# Mutational analysis of a nanobody against a DUF115 domain-containing protein

## The starting design and its seat on the target

The target was a DUF115 domain-containing protein from Actinomycetes, and the sequence used may represent only one of its domains. The binder was a nanobody of 125 residues. Both the complexes and the verdicts on binding were computed from modelled interfaces; nothing was measured. Residues were numbered sequentially along each chain.

Target sequence: MEVNDFYWYSRQITDQLAPKISPKYRPIVLASGGAGAWDLAIPILVGALSKEDVVITTAEKDALRELMEFRREPLTYLEQIRTSD

Starting nanobody sequence: QVQLQESGGGLVQAGGSLRLSCAASGHTPSIREIGWFRQAPGKEREFVGAILMLFSTTSYADSVKDRFTISRDNAKNTVYLEMNNLKPEDTAVYYCAAKRLISKIRTSEKEYNYWGQGTQVTVSS

Structure prediction before any mutation:
Amino acid sequence: MEVNDFYWYSRQITDQLAPKISPKYRPIVLASGGAGAWDLAIPILVGALSKEDVVITTAEKDALRELMEFRREPLTYLEQIRTSD
Amino acid sequence: QVQLQESGGGLVQAGGSLRLSCAASGHTPSIREIGWFRQAPGKEREFVGAILMLFSTTSYADSVKDRFTISRDNAKNTVYLEMNNLKPEDTAVYYCAAKRLISKIRTSEKEYNYWGQGTQVTVSS
């Protein structure tokens, strides 16, 4: 994965998943992404999904894992997210 | 690992339509992209089109734009290539291919890690 792929995919998956988190976290995620700070937006999104017990697909979780690993982020909250499939 | 199986090839008259299927099995949630390629006898394999699995974003080669459509079954791990207004120059073996790494759609076959066996499409005049 190249840096430009990271930015592009981070925007796409955030747009797809941000509607699933509450107004408590969604503006922070969207503001971070809007500023181009995807290295901040993705961990915040993952944390919100975990804390709010949002169920996502295995494909979405695996994509988030790849993005987190590209940035060498801890996977603790990510691994707690439940999948629907 | 990921395994891909194409089906739906056959003989069709020019102007006709055909729908190819690419069924994926194995570690399918990790597939990021499915691409379609084709190879006519004596020619290099060429890009036809692709779909990013998570977002359903599609891209097509200019030669098939507006005639071919890629879609997927959300409930199944299957991607379709719908081919309309077929021409004799569309005659080829059609392959589906997969990437498991996050990337933008790219037209080079070198970017794809897994390949199906191919299915023959023959368009008669």

In the modelled complex, the nanobody sat on a largely helical surface of the target that mixed greasy and acidic residues. From CDR1, Pro29 lay against target Thr58 and Ala59, while Arg32 formed a salt bridge with Glu66 and hydrogen-bonded to the backbone of Asp62. From CDR2, Leu52 touched Trp8, Leu54 met Ile13, Ala59 and Glu60, and Phe55 was surrounded by Trp8, Tyr9, Gln12 and Ile13. From CDR3, Ile102 contacted Met1, Tyr9, Ala63, Glu66 and Leu67, and Arg106 formed salt bridges with Glu2 and Asp5. Backbone hydrogen bonds from Ile102, Ser103 and Lys104 reached Glu66, Tyr9 and Asp5. Each trial below was compared with the best design so far, called the reference.

## Ile102 in CDR3

The first trial carried the mutation I102Y. Of the two, the reference and the I102Y variant, the better predicted binder was the reference, by a large margin, and it was retained. Ile102 had filled a mostly greasy site between Met1, Tyr9, Ala63 and Leu67 of the target. No dependable placement was obtained for Tyr102, so its contacts were unknown; the larger, more polar side chain may have suited that site less well.

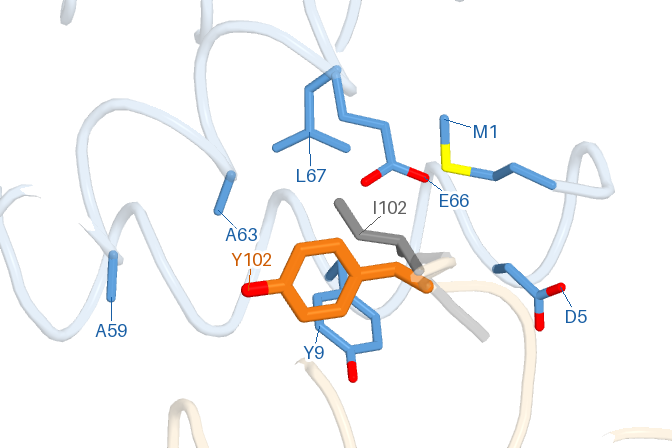
Close-up of I102Y laid onto the earlier design's pose, with the old side chain gray, the new one orange, and target residues including Met1, Tyr9, Ala63, Glu66 and Leu67 blue. Here and below, any dashes link polar atoms that lie close in one sampled model; the discussion ignores those that don't recur across predictions.

## CDR1 beside Thr58 to Glu66

The next trial introduced P29L. For this binder, P29L was predicted to hinder binding, and the reference stayed unchanged. Pro29 had rested on target Thr58 and Ala59 at the edge of the interface. The modelled position of Leu29 was too uncertain to show what replaced those contacts, and the old contacts alone did not explain the loss.

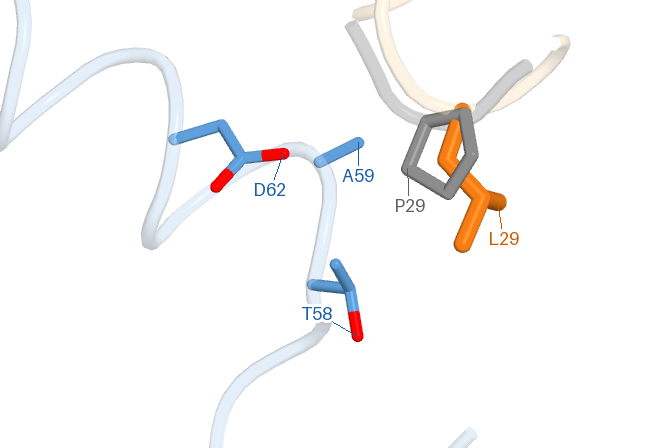
Close-up of P29L with target residues Thr58, Ala59 and Asp62.

R32G followed. The predicted affinity conferred by R32G trailed far behind that of the reference, which was kept. Arg32 had paired with the acidic Glu66, hydrogen-bonded through its side chain to the backbone of Asp62, and packed along Asp62 and Ala63. Glycine has no side chain with which to do any of this, which probably accounted for the result, although the variant's own interface was not reliably modelled.

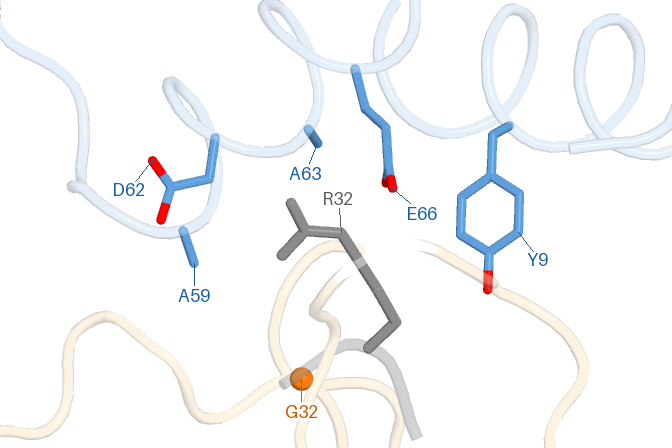
Close-up of R32G with target residues Tyr9, Ala59, Asp62, Ala63 and Glu66.

## CDR2 against Trp8 and its neighbors

Two mutations were then combined, F55L in CDR2 and R106S in CDR3. Taken together, they appeared in prediction to disfavor binding strongly, and the reference was retained. Phe55 had offered an aromatic face to Trp8, Tyr9, Gln12 and Ile13, and Arg106 had paired with Glu2 and Asp5. Leucine is not aromatic and serine carries no charge, so either change could plausibly have been costly. The trial did not separate them, and neither new residue was placed dependably.

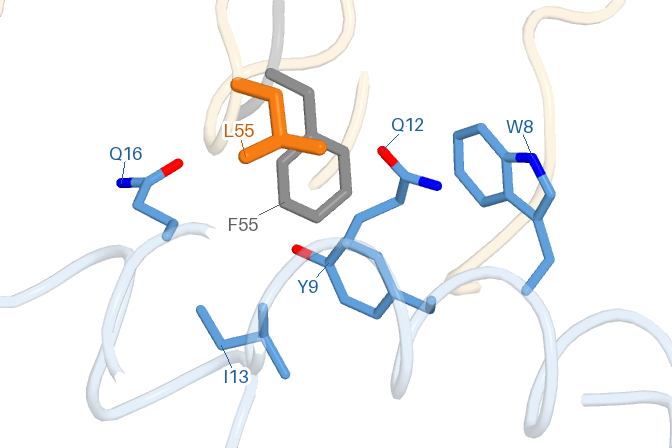
Close-up of F55L with target residues Trp8, Tyr9, Gln12, Ile13 and Gln16.

Another pair comprised L52V in CDR2 and K110S in CDR3. The double variant's affinity for the target was estimated to be higher than that of the reference, so both mutations were carried forward. Leu52 had touched only Trp8, whereas Val52 met both Trp8 and Tyr9. Nearby, Thr57 of the binder gained contact with Trp8, while Pro29 lost Thr58. Position 110 had no steady contact before or after. The smaller valine may have allowed a closer fit beside the two aromatic residues, but the share due to each mutation remained unknown.

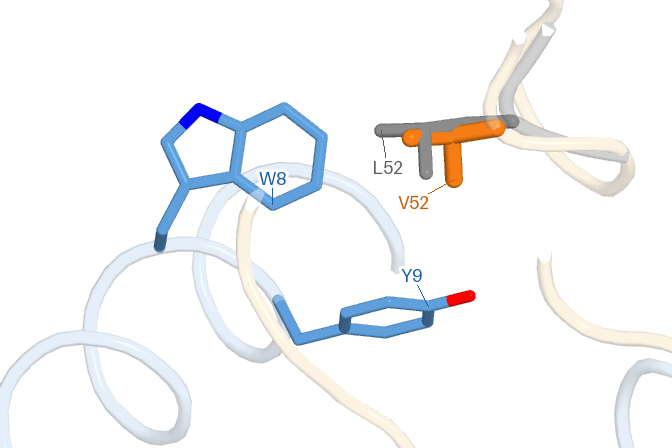
Close-up of L52V with target residues Trp8 and Tyr9.

On this new reference, L54Q in CDR2 was tried with R100K in CDR3. Of the two, the reference and the double variant, the better predicted binder was the reference, by a wide margin; it therefore stood. Leu54 had packed against Ala59 and Glu60, and Arg100 had only grazed Glu66. Replacing a greasy side chain with a polar one beside Ala59 may have been unfavorable, whereas R100K preserved the positive charge. The new contacts could not be modelled with confidence, and the two effects were not isolated.

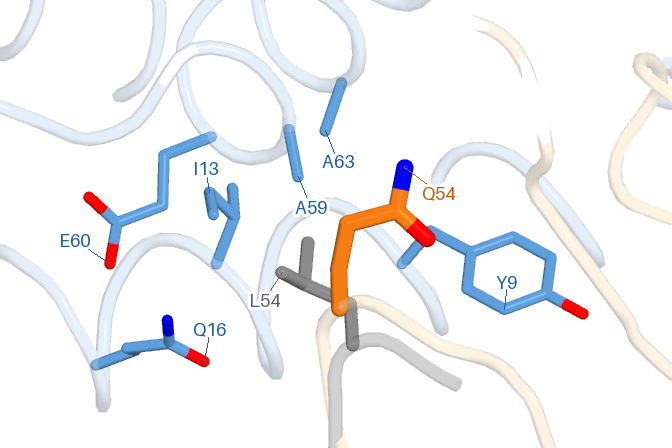
Close-up of L54Q with target residues Tyr9, Ile13, Gln16, Ala59, Glu60 and Ala63.

## Position 33 in CDR1

E33N was tested alone. For this binder, E33N was predicted to help binding, and by a large amount, so it joined L52V and K110S in the reference. Neither Glu33 nor Asn33 made a steady contact with the target, and Arg106 even lost its salt bridge with Glu2 while keeping the one with Asp5. The contacts therefore did not explain the gain. One tentative inference was that removing a negative charge suited a binder facing so many acidic target residues.

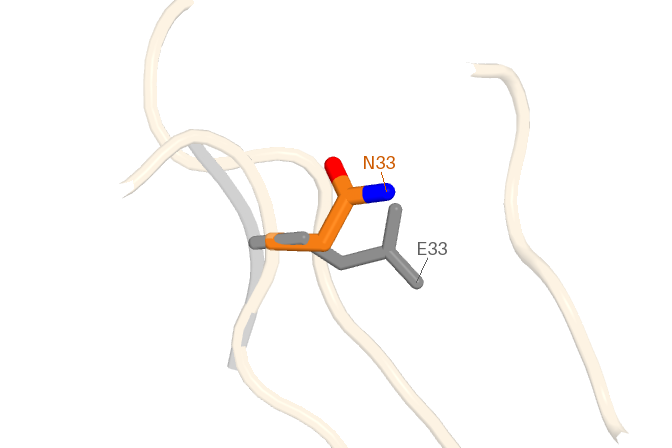
Close-up of E33N, with no target residue close enough to be drawn.

## The CDR3 tip from Leu101 to Lys104

I102Y was then revisited on the improved reference. The predicted affinity conferred by I102Y trailed that of the reference, which did not change. This time Tyr102 was placed clearly. It kept Met1, Tyr9, Ala63 and Glu66, added Asp62, and hydrogen-bonded through its side chain to the backbone of Ala63. It lost Leu67 and the backbone hydrogen bond to Glu66. Arg106 regained Glu2, but Arg32 no longer packed on Asp62 and Ala63. The new polar contact apparently did not repay these losses.

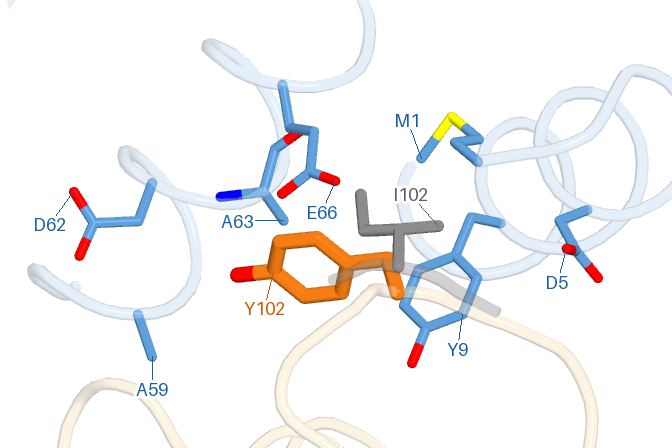
Close-up of I102Y with target residues Met1, Asp5, Tyr9, Ala59, Asp62, Ala63 and Glu66.

K104G came next. Taken on its own, K104G appeared in prediction to disfavor binding, and the reference was kept. Lys104 had made a backbone hydrogen bond to Asp5 while also packing on Trp8. Gly104 retained the hydrogen bond but lost Trp8, a loss consistent with the missing side chain.

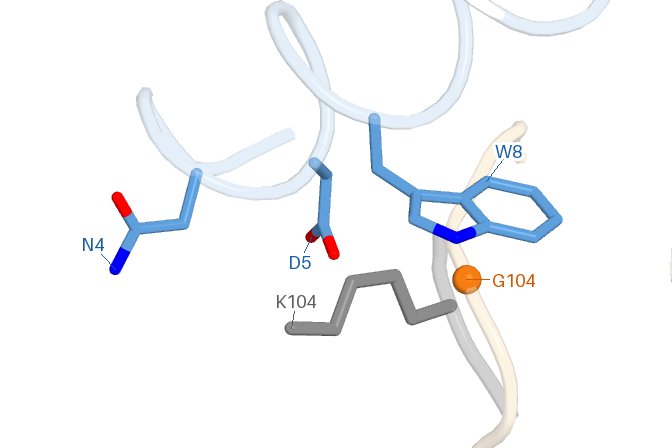
Close-up of K104G with target residues Asn4, Asp5 and Trp8.

The neighboring mutation L101G was also examined. The L101G variant's affinity for the target was estimated to be close to that of the reference, so it was not adopted. Both Leu101 and Gly101 merely brushed Glu66, which fitted the small effect. Arg32 lost its packing on Asp62, apparently without much consequence.

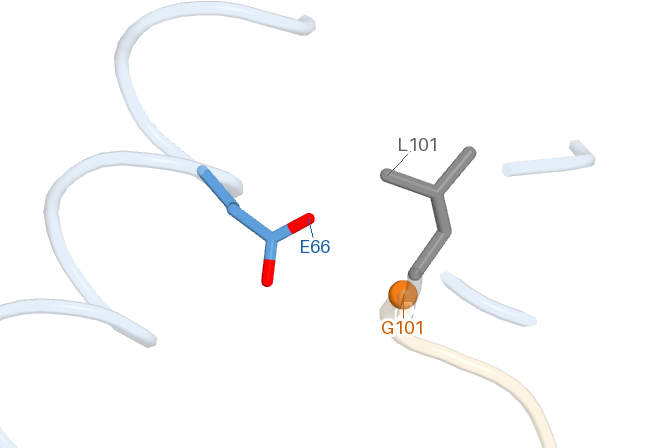
Close-up of L101G with target residue Glu66.

I102Y and K104G were next combined. Of the two, the reference and the double variant, the better predicted binder was the reference, which remained in place. Tyr102 again lost Leu67 and exchanged the backbone hydrogen bond to Glu66 for a side-chain one to the backbone of Ala63. Gly104 now made only faint contact with Asp5 and Trp8. Arg32 lost its salt bridge with Glu66 as well as its packing, so a favorable pairing of charges was missing too.

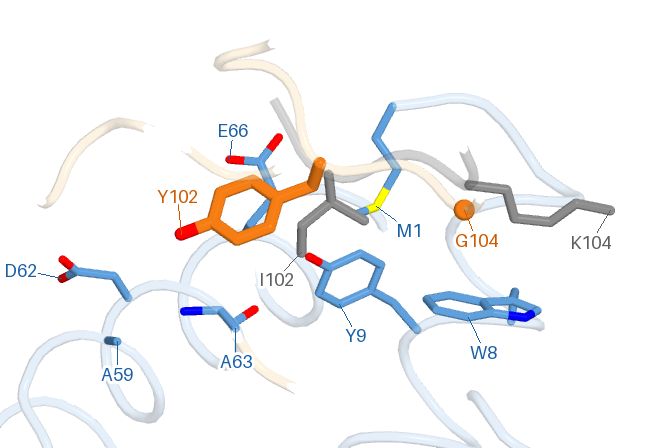
Close-up of I102Y and K104G with target residues Met1, Trp8, Tyr9, Ala59, Asp62, Ala63 and Glu66.

S103T added a single methyl group to CDR3. For this binder, S103T was predicted to hinder binding, and the reference was unchanged. Ser103 had lightly touched Asp5, Trp8 and Tyr9; Thr103 packed more firmly on Asp5, while Arg32 lost Ala63. The added bulk may have disturbed a tight part of the interface, though the contacts gave only weak support for this.

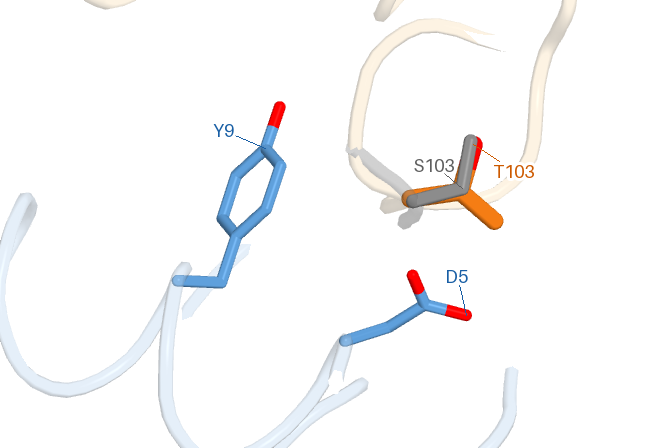
Close-up of S103T with target residues Asp5 and Tyr9.

I102Y was then joined to S103T. The predicted affinity conferred by the pair trailed that of the reference, which was retained. Tyr102 once more gave up Leu67 and the backbone hydrogen bond to Glu66 for a side-chain bond to the backbone of Ala63. Thr103 packed on Asp5, and Arg32 lost its packing on Asp62 and Ala63. The firmer contact with Asp5 evidently did not compensate.

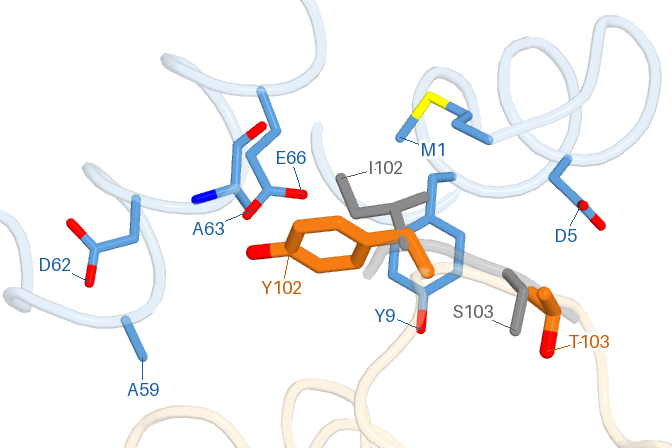
Close-up of I102Y and S103T with target residues Met1, Asp5, Tyr9, Ala59, Asp62, Ala63 and Glu66.

S103T was also paired with K104G. Taken together, the two mutations appeared in prediction to disfavor binding strongly, and the reference stood. Thr103 and Gly104 both made only slight contact with Asp5, Trp8 and Tyr9, the backbone hydrogen bond from position 104 to Asp5 was gone, and Arg32 lost Ala63. Weakened anchoring by Lys104 was a likely contributor.

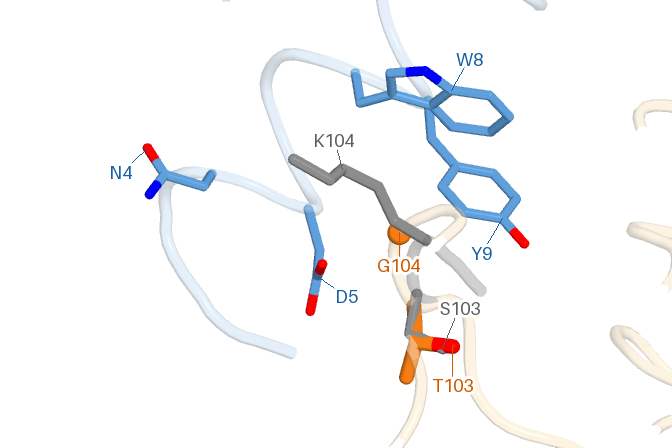
Close-up of S103T and K104G with target residues Asn4, Asp5, Trp8 and Tyr9.

A further pair joined S103T to E109P, also in CDR3. The double variant's affinity for the target was estimated to be lower than that of the reference, which was kept. Thr103 packed on Asp5 and Arg32 lost Ala63, just as with S103T alone. Position 109 had no steady contact in either form, so any effect of E109P could not be read from the interface.

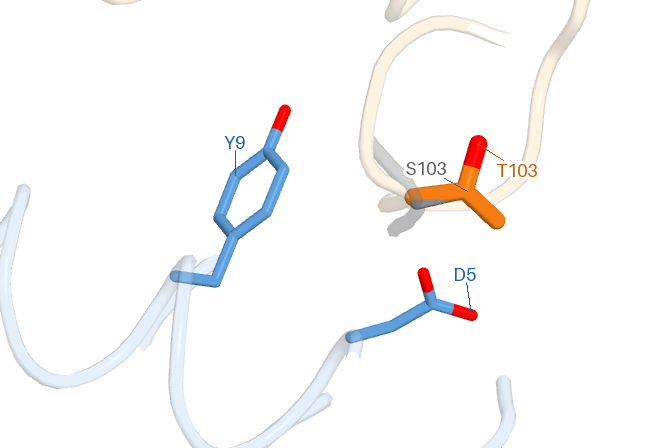
Close-up of S103T with target residues Asp5 and Tyr9.

## CDR1 at Thr58

P29S returned to the edge of CDR1. Of the two, the reference and the P29S variant, neither was the better predicted binder, and the reference was left as it was. Pro29 had packed on Thr58, whereas Ser29 only skimmed Asp62. The near-equal outcome suggested that the proline's contact contributed little.

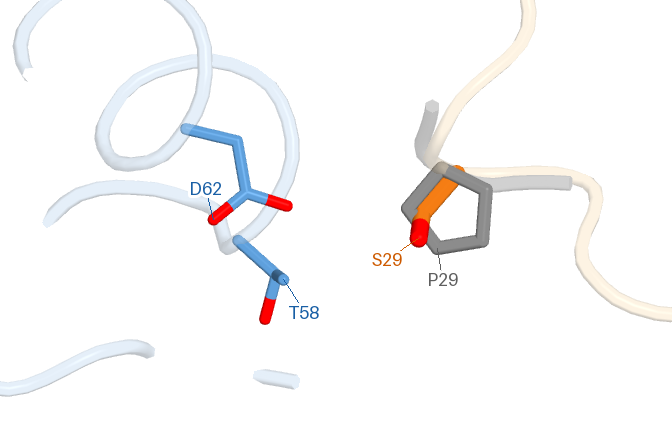
Close-up of P29S with target residues Thr58 and Asp62.

## The best design and what the target favored

The best design carried E33N, L52V and K110S, and was predicted to bind far better than the starting nanobody.

Best nanobody sequence: QVQLQESGGGLVQAGGSLRLSCAASGHTPSIRNIGWFRQAPGKEREFVGAIVMLFSTTSYADSVKDRFTISRDNAKNTVYLEMNNLKPEDTAVYYCAAKRLISKIRTSESEYNYWGQGTQVTVSS

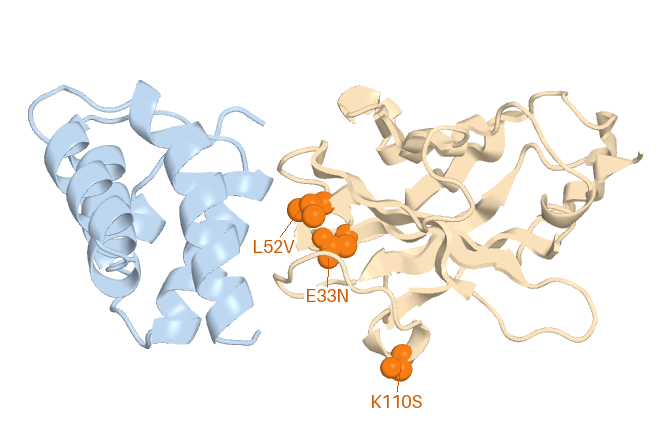
The whole final complex, with the target pale blue, the binder pale orange, and the side chains that differ from the start shown as orange spheres.

The predictions favored a binder that joined greasy contacts to well-placed positive charge. At position 102, isoleucine was preferred to tyrosine in every comparison, beside Met1, Tyr9, Ala63 and Leu67. At position 32, arginine was favored for pairing with Glu66 and reaching Asp62; glycine was to be avoided. Lysine at 104 was preferred to glycine, with its contact to Trp8 and its backbone hydrogen bond to Asp5, and serine at 103 was preferred to threonine.

In CDR2, the modelled contacts favored an aromatic residue at 55 and a greasy one at 54, while valine at 52 accompanied a gain. These lessons remained provisional, because each mutation there was tested alongside another. The same doubt applied to Arg106, whose charge matched Asp5. Positions 29 and 101 were more forgiving: serine at 29 and glycine at 101 changed little, although leucine at 29 was disfavored. Finally, asparagine was strongly preferred to glutamate at 33, a reminder that a residue without direct contact could still matter, here for reasons the modelled interface did not settle.